A leucine on one of the target's helices sits at the heart of this site, surrounded by side chains from the binder. The target is a DUF7666 domain-containing protein, and the binder is a helical minibinder of 76 residues. Every structure and binding outcome described here is computed, not measured.

Target sequence: MILGFKGFKPGLIATLGDGSYQYQPGEVSKTEKAKCANTGFHYCLDPLDCLNWYAWDGKNEFWAIAAGGDIDEDDYRTRSSCTEIVPLRRLKEDEFLLMHANYVFEHPAEKFEDCFKRPFHIAYGQGKELAGARGEWLCFIVREENEFTCIAQQVDGVKVLPGKNYTSESLEAAHDEKG

Starting binder: LQEALEELIELLRNDEISPEEADRELKEKIAESDASDEEIAEVLAEFVAALAEWVDDLFDRVEETLKVKFSRRKRR

Predicted complex (target, then binder):
Amino acid sequence: MILGFKGFKPGLIATLGDGSYQYQPGEVSKTEKAKCANTGFHYCLDPLDCLNWYAWDGKNEFWAIAAGGDIDEDDYRTRSSCTEIVPLRRLKEDEFLLMHANYVFEHPAEKFEDCFKRPFHIAYGQGKELAGARGEWLCFIVREENEFTCIAQQVDGVKVLPGKNYTSESLEAAHDEKG
Amino acid sequence: LQEALEELIELLRNDEISPEEADRELKEKIAESDASDEEIAEVLAEFVAALAEWVDDLFDRVEETLKVKFSRRKRR
């Protein structure tokens, strides 16, 4: 079984074929065939790709899962299918970003483009600026000179201000200010 | 079979084997065994519990390794 990520409707419910399937925490679900975009339990290797299928709307759930059995990946690896799956841990917003940062760390040859996937603003590399609305996240991921760092803060309207442009350095400085 | 599981769980806890490698080794040991369906089910349930623990530990390792700075609580 491998680590993956999956979005769900509230209560660990997601589509399976043309219907719905009820998952249980820590319980393995099994099906006979996996064909990506068709049959089997669908999941993502990069948690950020889960947002292509389920919106972070305050109701949907995002989980770390283990995937196993027969695995089928699409050509772009934005979604996979498996015959065995188990939900392991529900992710909070910071945990979700942490797992995305880990994916980026483990895939040094993969290219990542700056994006906004609600509620996350993510920039990759040095010299970037981000701004967001209250409640959104500003996330800077830097991999250079054998160094990997991830600086991420929620825009709280107190230390990190809505609509203000931050660099990785100014965001870190805002975080570290005497409160 | 139980002995093989315990060995794989220990390697997983020590981060000496990946979940994928541990799963592959466990499935090979199950295929080689004369274990009953009930014994196999118990072994798999224990392995899943070990995977859940491994995921929990992964957060701490990633934070330490990647120099991550997150706002997890109300600021002071």

That leucine is L98. The binder's third helix lies across it, the second helix reaches the target's N-terminus, and the tail pairs with a target strand at C150 and A152. Each variant is compared with the baseline, the best design up to that point.

## Positions 23 and 70

Binder D23 hydrogen-bonds to the backbone of target M1, while binder F70 rests against L97, L98, C150 and A152. What does D23->I/F70->G do?

Predicted affinity is lower, and the starting design remains the baseline. The variant cannot be placed reliably on the target. Isoleucine cannot make the side-chain hydrogen bond and glycine has no side chain to pack, so either loss, or both, could be responsible.

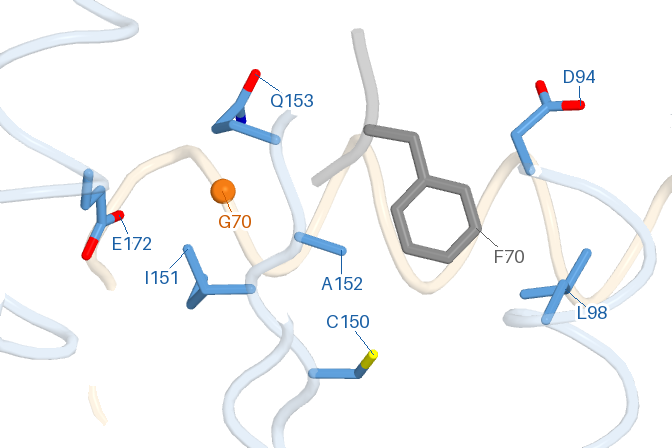
F70->G laid onto the earlier pose, with the old side chain gray, the new residue orange and target residues, including L98, C150 and A152, blue. These views use one predicted model apiece and draw its polar contacts as dashes; only those that persist from model to model count as bonds in the text.

## Position 15

D15 sits in a binder loop and has no lasting contact with the target. Does D15->L matter?

Predicted affinity is about the same, and the mutation is set aside. Leucine finds no partner either. Elsewhere, binder V55 loses its contact with target R89, at no evident cost.

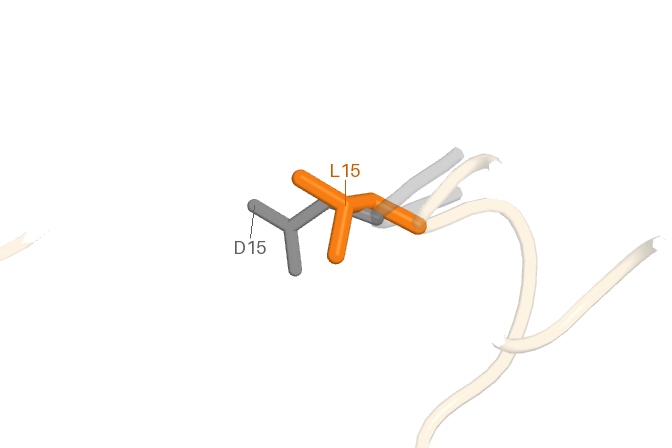
D15->L, with no target residue near enough to be drawn.

## Positions 70 and 73

Binder F70 lies between the target's L97 and L98 and the strand at C150 and A152, while R73, farther along the tail, has no steady partner. How does F70->M/R73->Q fare?

The pair is computed to be favorable and becomes the baseline. M70 keeps L97, L98 and A152, gives up C150, and reaches D94 and W137. Q73 hydrogen-bonds to target E93. Nearby, binder K69 gains a salt bridge to D176, and binder S71 bonds to the backbone of A152 and Q154. The whole tail seems to settle more closely, though the credit cannot be divided between the mutations.

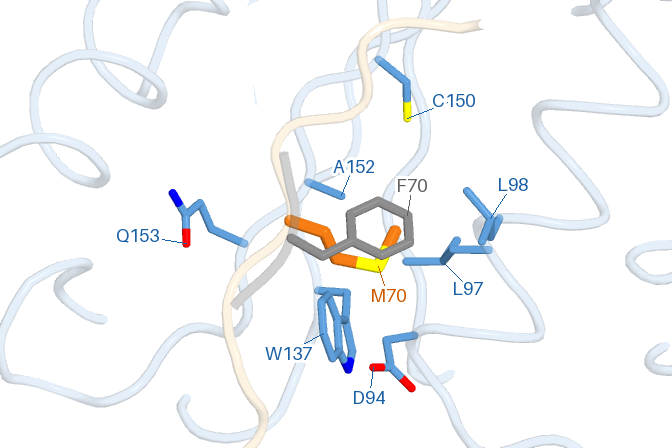
F70->M among target D94, L97, L98, W137 and A152.

## Position 58

On the binder's third helix, L58 leans on target M99. What follows from the polar replacement L58->Q?

Little changes in predicted affinity, so L58 stays. Glutamine only grazes M99, while binder R72 picks up a salt bridge to target D94. The leucine's contact may be worth little, or gains in the tail may offset its weakening.

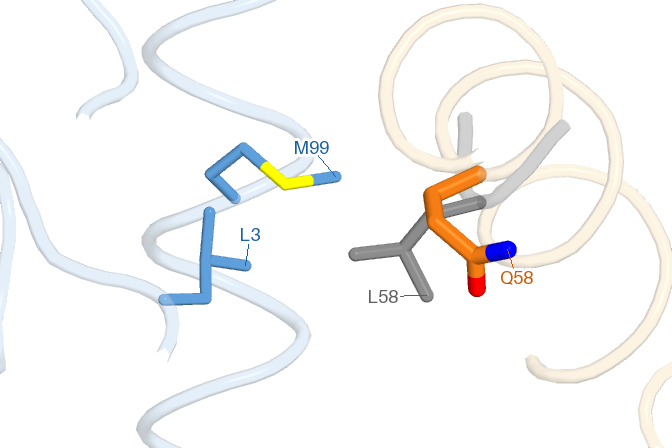
L58->Q beside target L3 and M99.

## Position 67

Binder K67, at the start of the tail, just brushes target C150. What comes of introducing an aromatic ring with K67->Y?

The mutation is computed to be neutral and is not kept. Y67 makes backbone hydrogen bonds with F148 and C150, lies against T149 and I151, and hydrogen-bonds to E172. However, binder V62, L66 and V68 lose contact with M99, A101 and C150, respectively, which suggests that one set of interactions is traded for another.

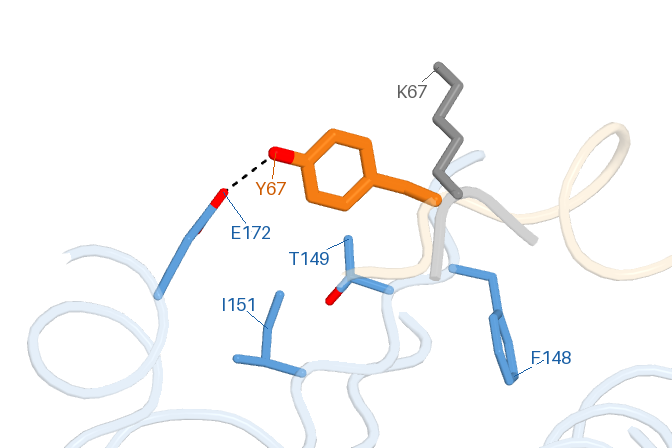
K67->Y with target F148, T149, I151 and E172.

## Positions 66 and 70

Binder L66 touches target A101, F105 and F148, and M70 nestles among D94, L97, L98, W137 and A152. What happens when L66->W/M70->T enlarges one and shrinks the other?

Predicted affinity holds roughly level, and the baseline stands. W66 retains F105 and F148, while T70 only skims A152, Q153 and H175. The contacts do not explain why losing methionine's packing costs so little, and compensation by tryptophan is untested.

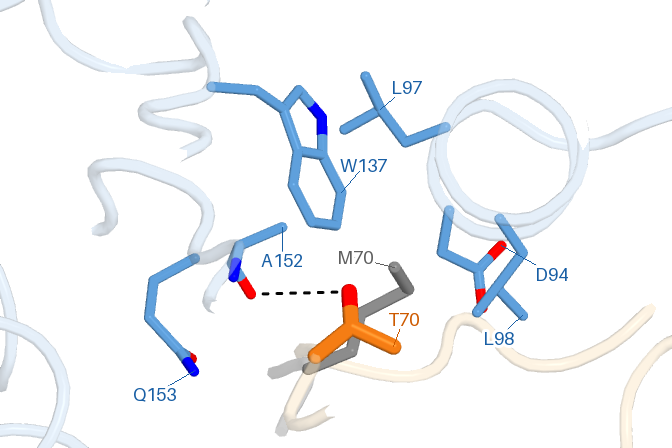
M70->T near target L97, L98, W137, A152 and Q153.

## Position 27

From the binder's second helix, K27 forms a salt bridge with target E84. What is the effect of K27->A?

There is no appreciable shift in predicted affinity, and K27 is retained. Alanine makes no steady contact, though binder R72 gains a salt bridge to D94. The original bridge may contribute little, as is common when water competes for both charges.

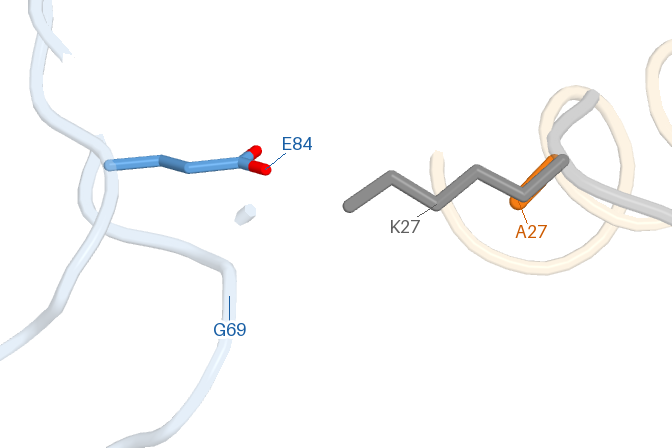
K27->A with target G69 and E84.

## Positions 70 and 71

Binder M70 packs beside target L98 and W137, and its neighbor S71 hydrogen-bonds with A152, Q153 and Q154. Where does M70->F/S71->R lead?

It leads to lower predicted affinity, and both mutations are dropped. F70 regains its original contacts and also touches D94, but misses W137. R71 puts a positive charge near target K159 in place of serine's hydrogen bonds. Repulsion is a plausible cause, although this variant cannot separate it from the return of phenylalanine.

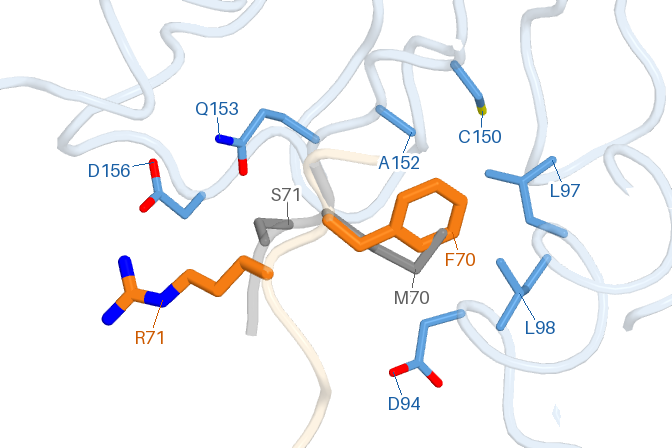
M70->F/S71->R with target D94, L98, C150, A152, Q153 and D156.

## Position 56

Binder D56 pairs its charge with target R89. Does lengthening it through D56->E make a difference?

The computed effect is negligible, so D56 remains. Glutamate preserves the salt bridge and also lies along R89. The flexible arginine can probably meet an acid of either length.

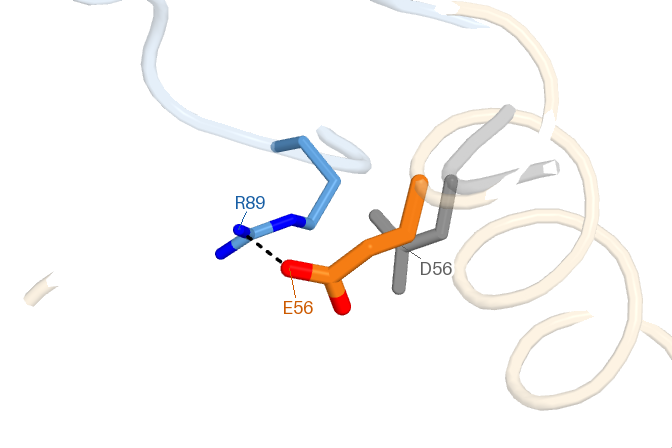
D56->E beside target R89.

## Position 48

V48, on the binder's third helix, fits against target G26 and V86. How is the extra carbon of V48->L received?

The mutation is computed to be unfavorable, and valine stays. Leucine still touches V86 but loses G26. Because glycine has no side chain, a neighbor can pack directly against its backbone, and the compact valine may have the better shape for that approach.

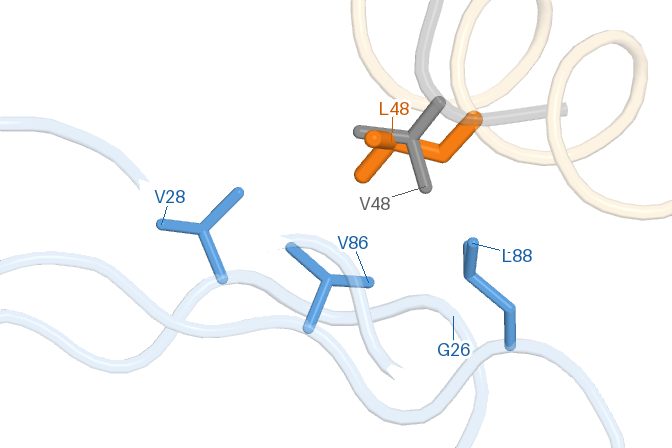
V48->L among target G26, V28, V86 and L88.

## Position 59

Binder F59 covers target R89, L91, E95 and M99, a patch that mixes charged and nonpolar groups. What does F59->R make of it?

Predicted affinity is essentially unchanged, and the baseline keeps F59. Arginine lies against E95 and M99 and forms a salt bridge with E95, but no longer touches R89 or L91. The charge pair may make up for the reduced packing.

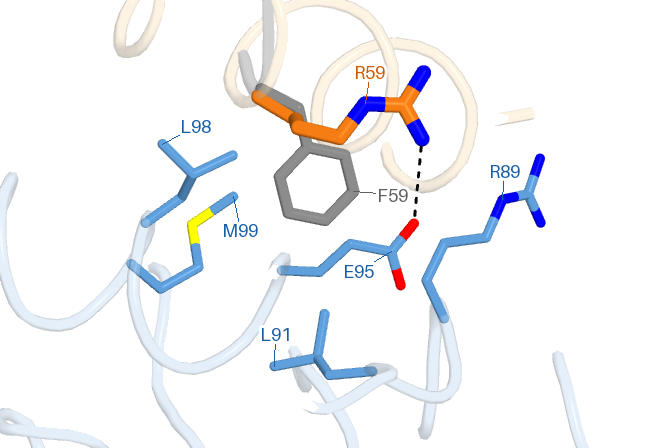
F59->R with target R89, L91, E95, L98 and M99.

## Position 48 again

Binder V48 offers a small nonpolar surface to target G26 and V86. What if V48->E puts a charge there?

Predicted affinity is lower, and the variant is discarded. Glutamate contacts V28 and V86 but, like leucine, loses G26. That shared loss points to a preference for valine's shape, and placing a carboxylate beside nonpolar residues may add a further cost.

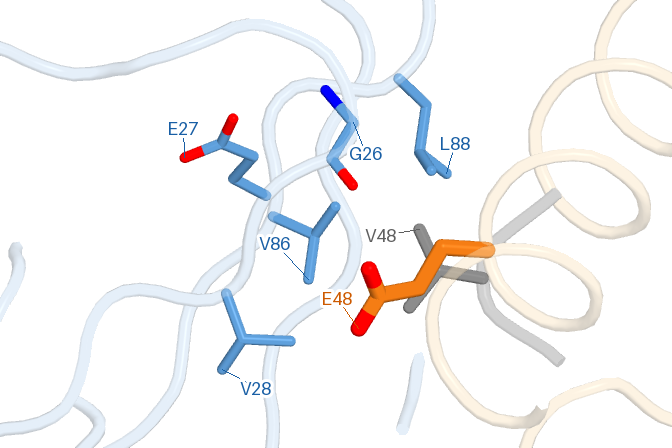
V48->E near target G26, E27, V28, V86 and L88.

## Position 52

One helical turn along, binder A52 makes only glancing contact with target L88. How does the longer side chain of A52->M do?

Predicted affinity is higher, and M52 joins M70 and Q73 in the baseline. Methionine packs against both L88 and G26, apparently filling space that alanine leaves empty. The same patch of target can thus accept length from one binder position while seeming to prefer a compact residue at another.

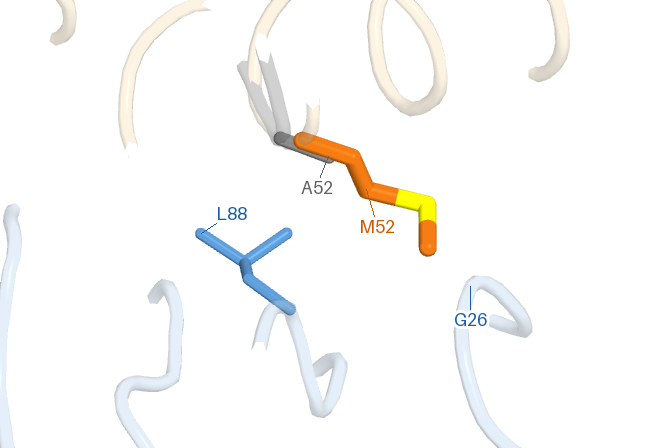
A52->M with target G26 and L88.

## Position 27 again

In this baseline, binder K27 still bridges to target E84. What about a neutral but polar substitute, K27->N?

The exchange is computed to make little difference and is not carried forward. Asparagine has no stable contact with the target. Together with the alanine result, this suggests that the salt bridge is dispensable.

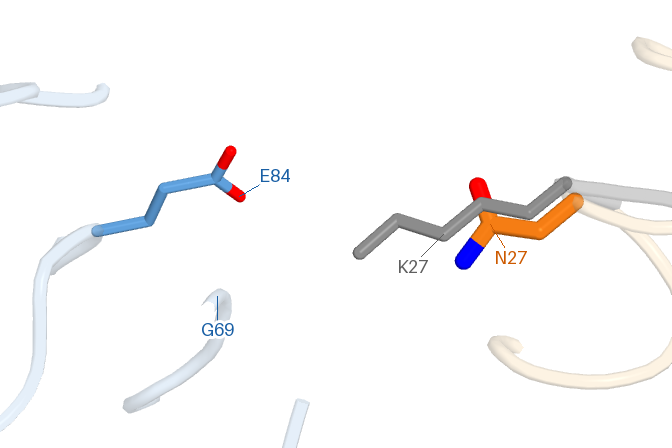
K27->N with target G69 and E84.

## Position 76

The binder's last residue, R76, lies near another positive charge, target R90. Does R76->Y alter the picture?

Predicted affinity hardly moves, and R76 stays. Tyrosine removes the like-charge pairing but finds no steady contact. A chain end is often mobile and well solvated, so the repulsion may be weak to begin with.

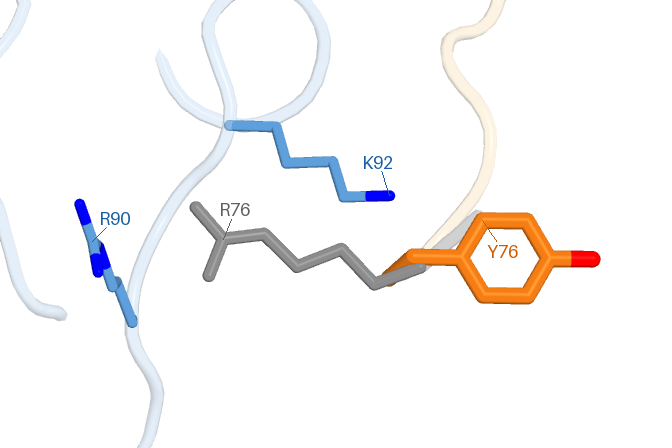
R76->Y near target R90 and K92.

## Position 71

Binder S71 touches target W137 and hydrogen-bonds with A152, Q153 and Q154. What results from S71->D?

This mutation is computed to be favorable and enters the baseline. Aspartate gives up serine's hydrogen bonds, rests against Q153 and forms a salt bridge with K159, while binder R72 gains contact with L98. Charge complementarity is the likely reason, consistent with the lower predicted affinity of the double variant that puts arginine here.

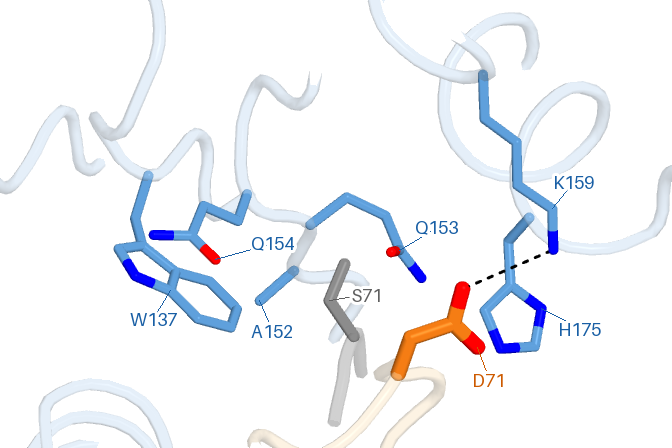
S71->D among target W137, A152, Q153, Q154 and K159.

## Leucine at position 59

Binder F59 still spans target R89, L91, E95 and M99. What happens when F59->L removes the ring but keeps the position nonpolar?

The two designs are comparable in predicted affinity, so F59 is kept. Leucine holds on to R89, E95 and M99 and touches L98 in place of L91, while binder R72 gains a salt bridge to E95. Aromaticity itself does not appear necessary.

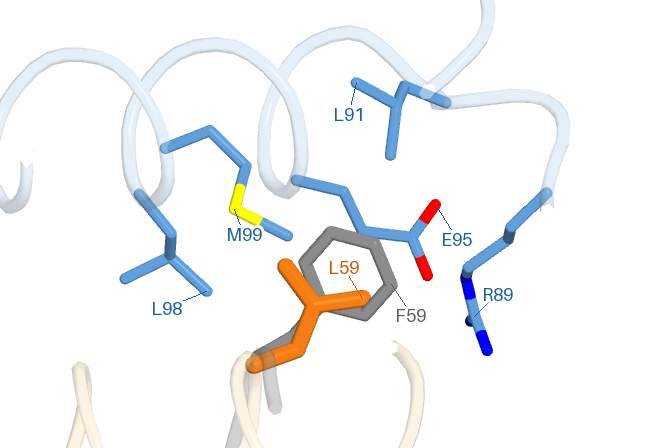
F59->L with target R89, L91, E95, L98 and M99.

## Lysine at position 59

Consider the same binder F59, lying over target R89, L91, E95 and M99. What should we expect from F59->K?

Predicted affinity is far lower, and the baseline is unchanged. The binder adopts a different pose, in which K59 has no steady target contact. Positive charge alone cannot be the explanation, since arginine is tolerated in an earlier baseline. Lysine's more concentrated charge may be harder to accommodate than arginine's flat, delocalized group, but the contacts do not settle this.

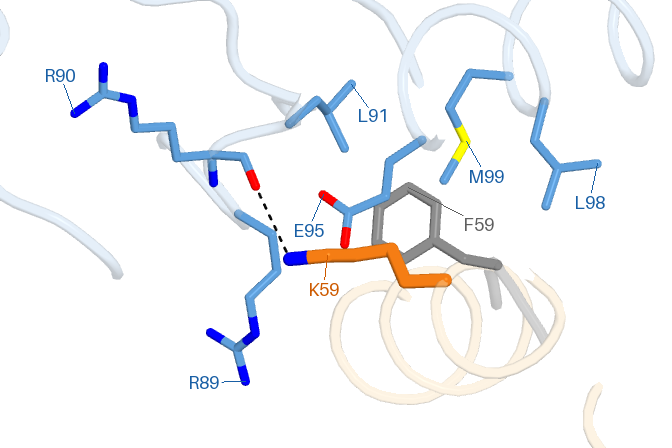
F59->K with target R89, R90, L91, E95, L98 and M99.

## What the target asks of a binder

The best design carries A52->M/F70->M/S71->D/R73->Q. Its predicted affinity is far higher than that of the start, and its interface is modelled with confidence.

Final binder: LQEALEELIELLRNDEISPEEADRELKEKIAESDASDEEIAEVLAEFVAALMEWVDDLFDRVEETLKVKMDRQKRR

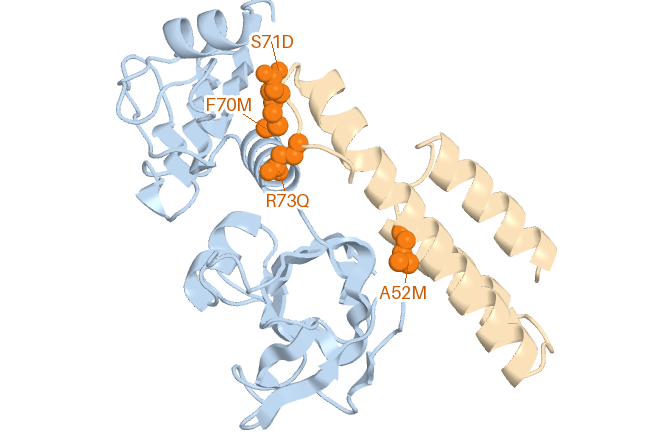
The final complex, with the target pale blue, the binder pale orange and the side chains that differ from the start as orange spheres.

The predictions favor a helix with a largely nonpolar face. Compact valine at binder position 48 and longer methionine at 52 cover target G26 and L88. Position 59 accepts phenylalanine, leucine or arginine against E95 and M99. Binder V62 and L66 continue the face over L98, F105 and F148, and either acid at 56 pairs with R89.

They also favor a tail fitted to the target's strand and its neighboring charges. Binder K69, never varied here, pairs its backbone with C150 and A152 and its charge with E172 and D176. Aspartate at 71 meets target K159. Methionine at 70, beside L98 and W137, and glutamine at 73, bonded to E93, are supported as a pair. The single mutations tried at 15, 27, 58, 67 and 76 leave predicted affinity much the same.

The predictions argue against leucine or glutamate at 48 and, most strongly, lysine at 59. On the less direct evidence of double mutations, they also discourage arginine at 71, next to target K159, and giving up the D23 hydrogen bond together with the side chain at 70.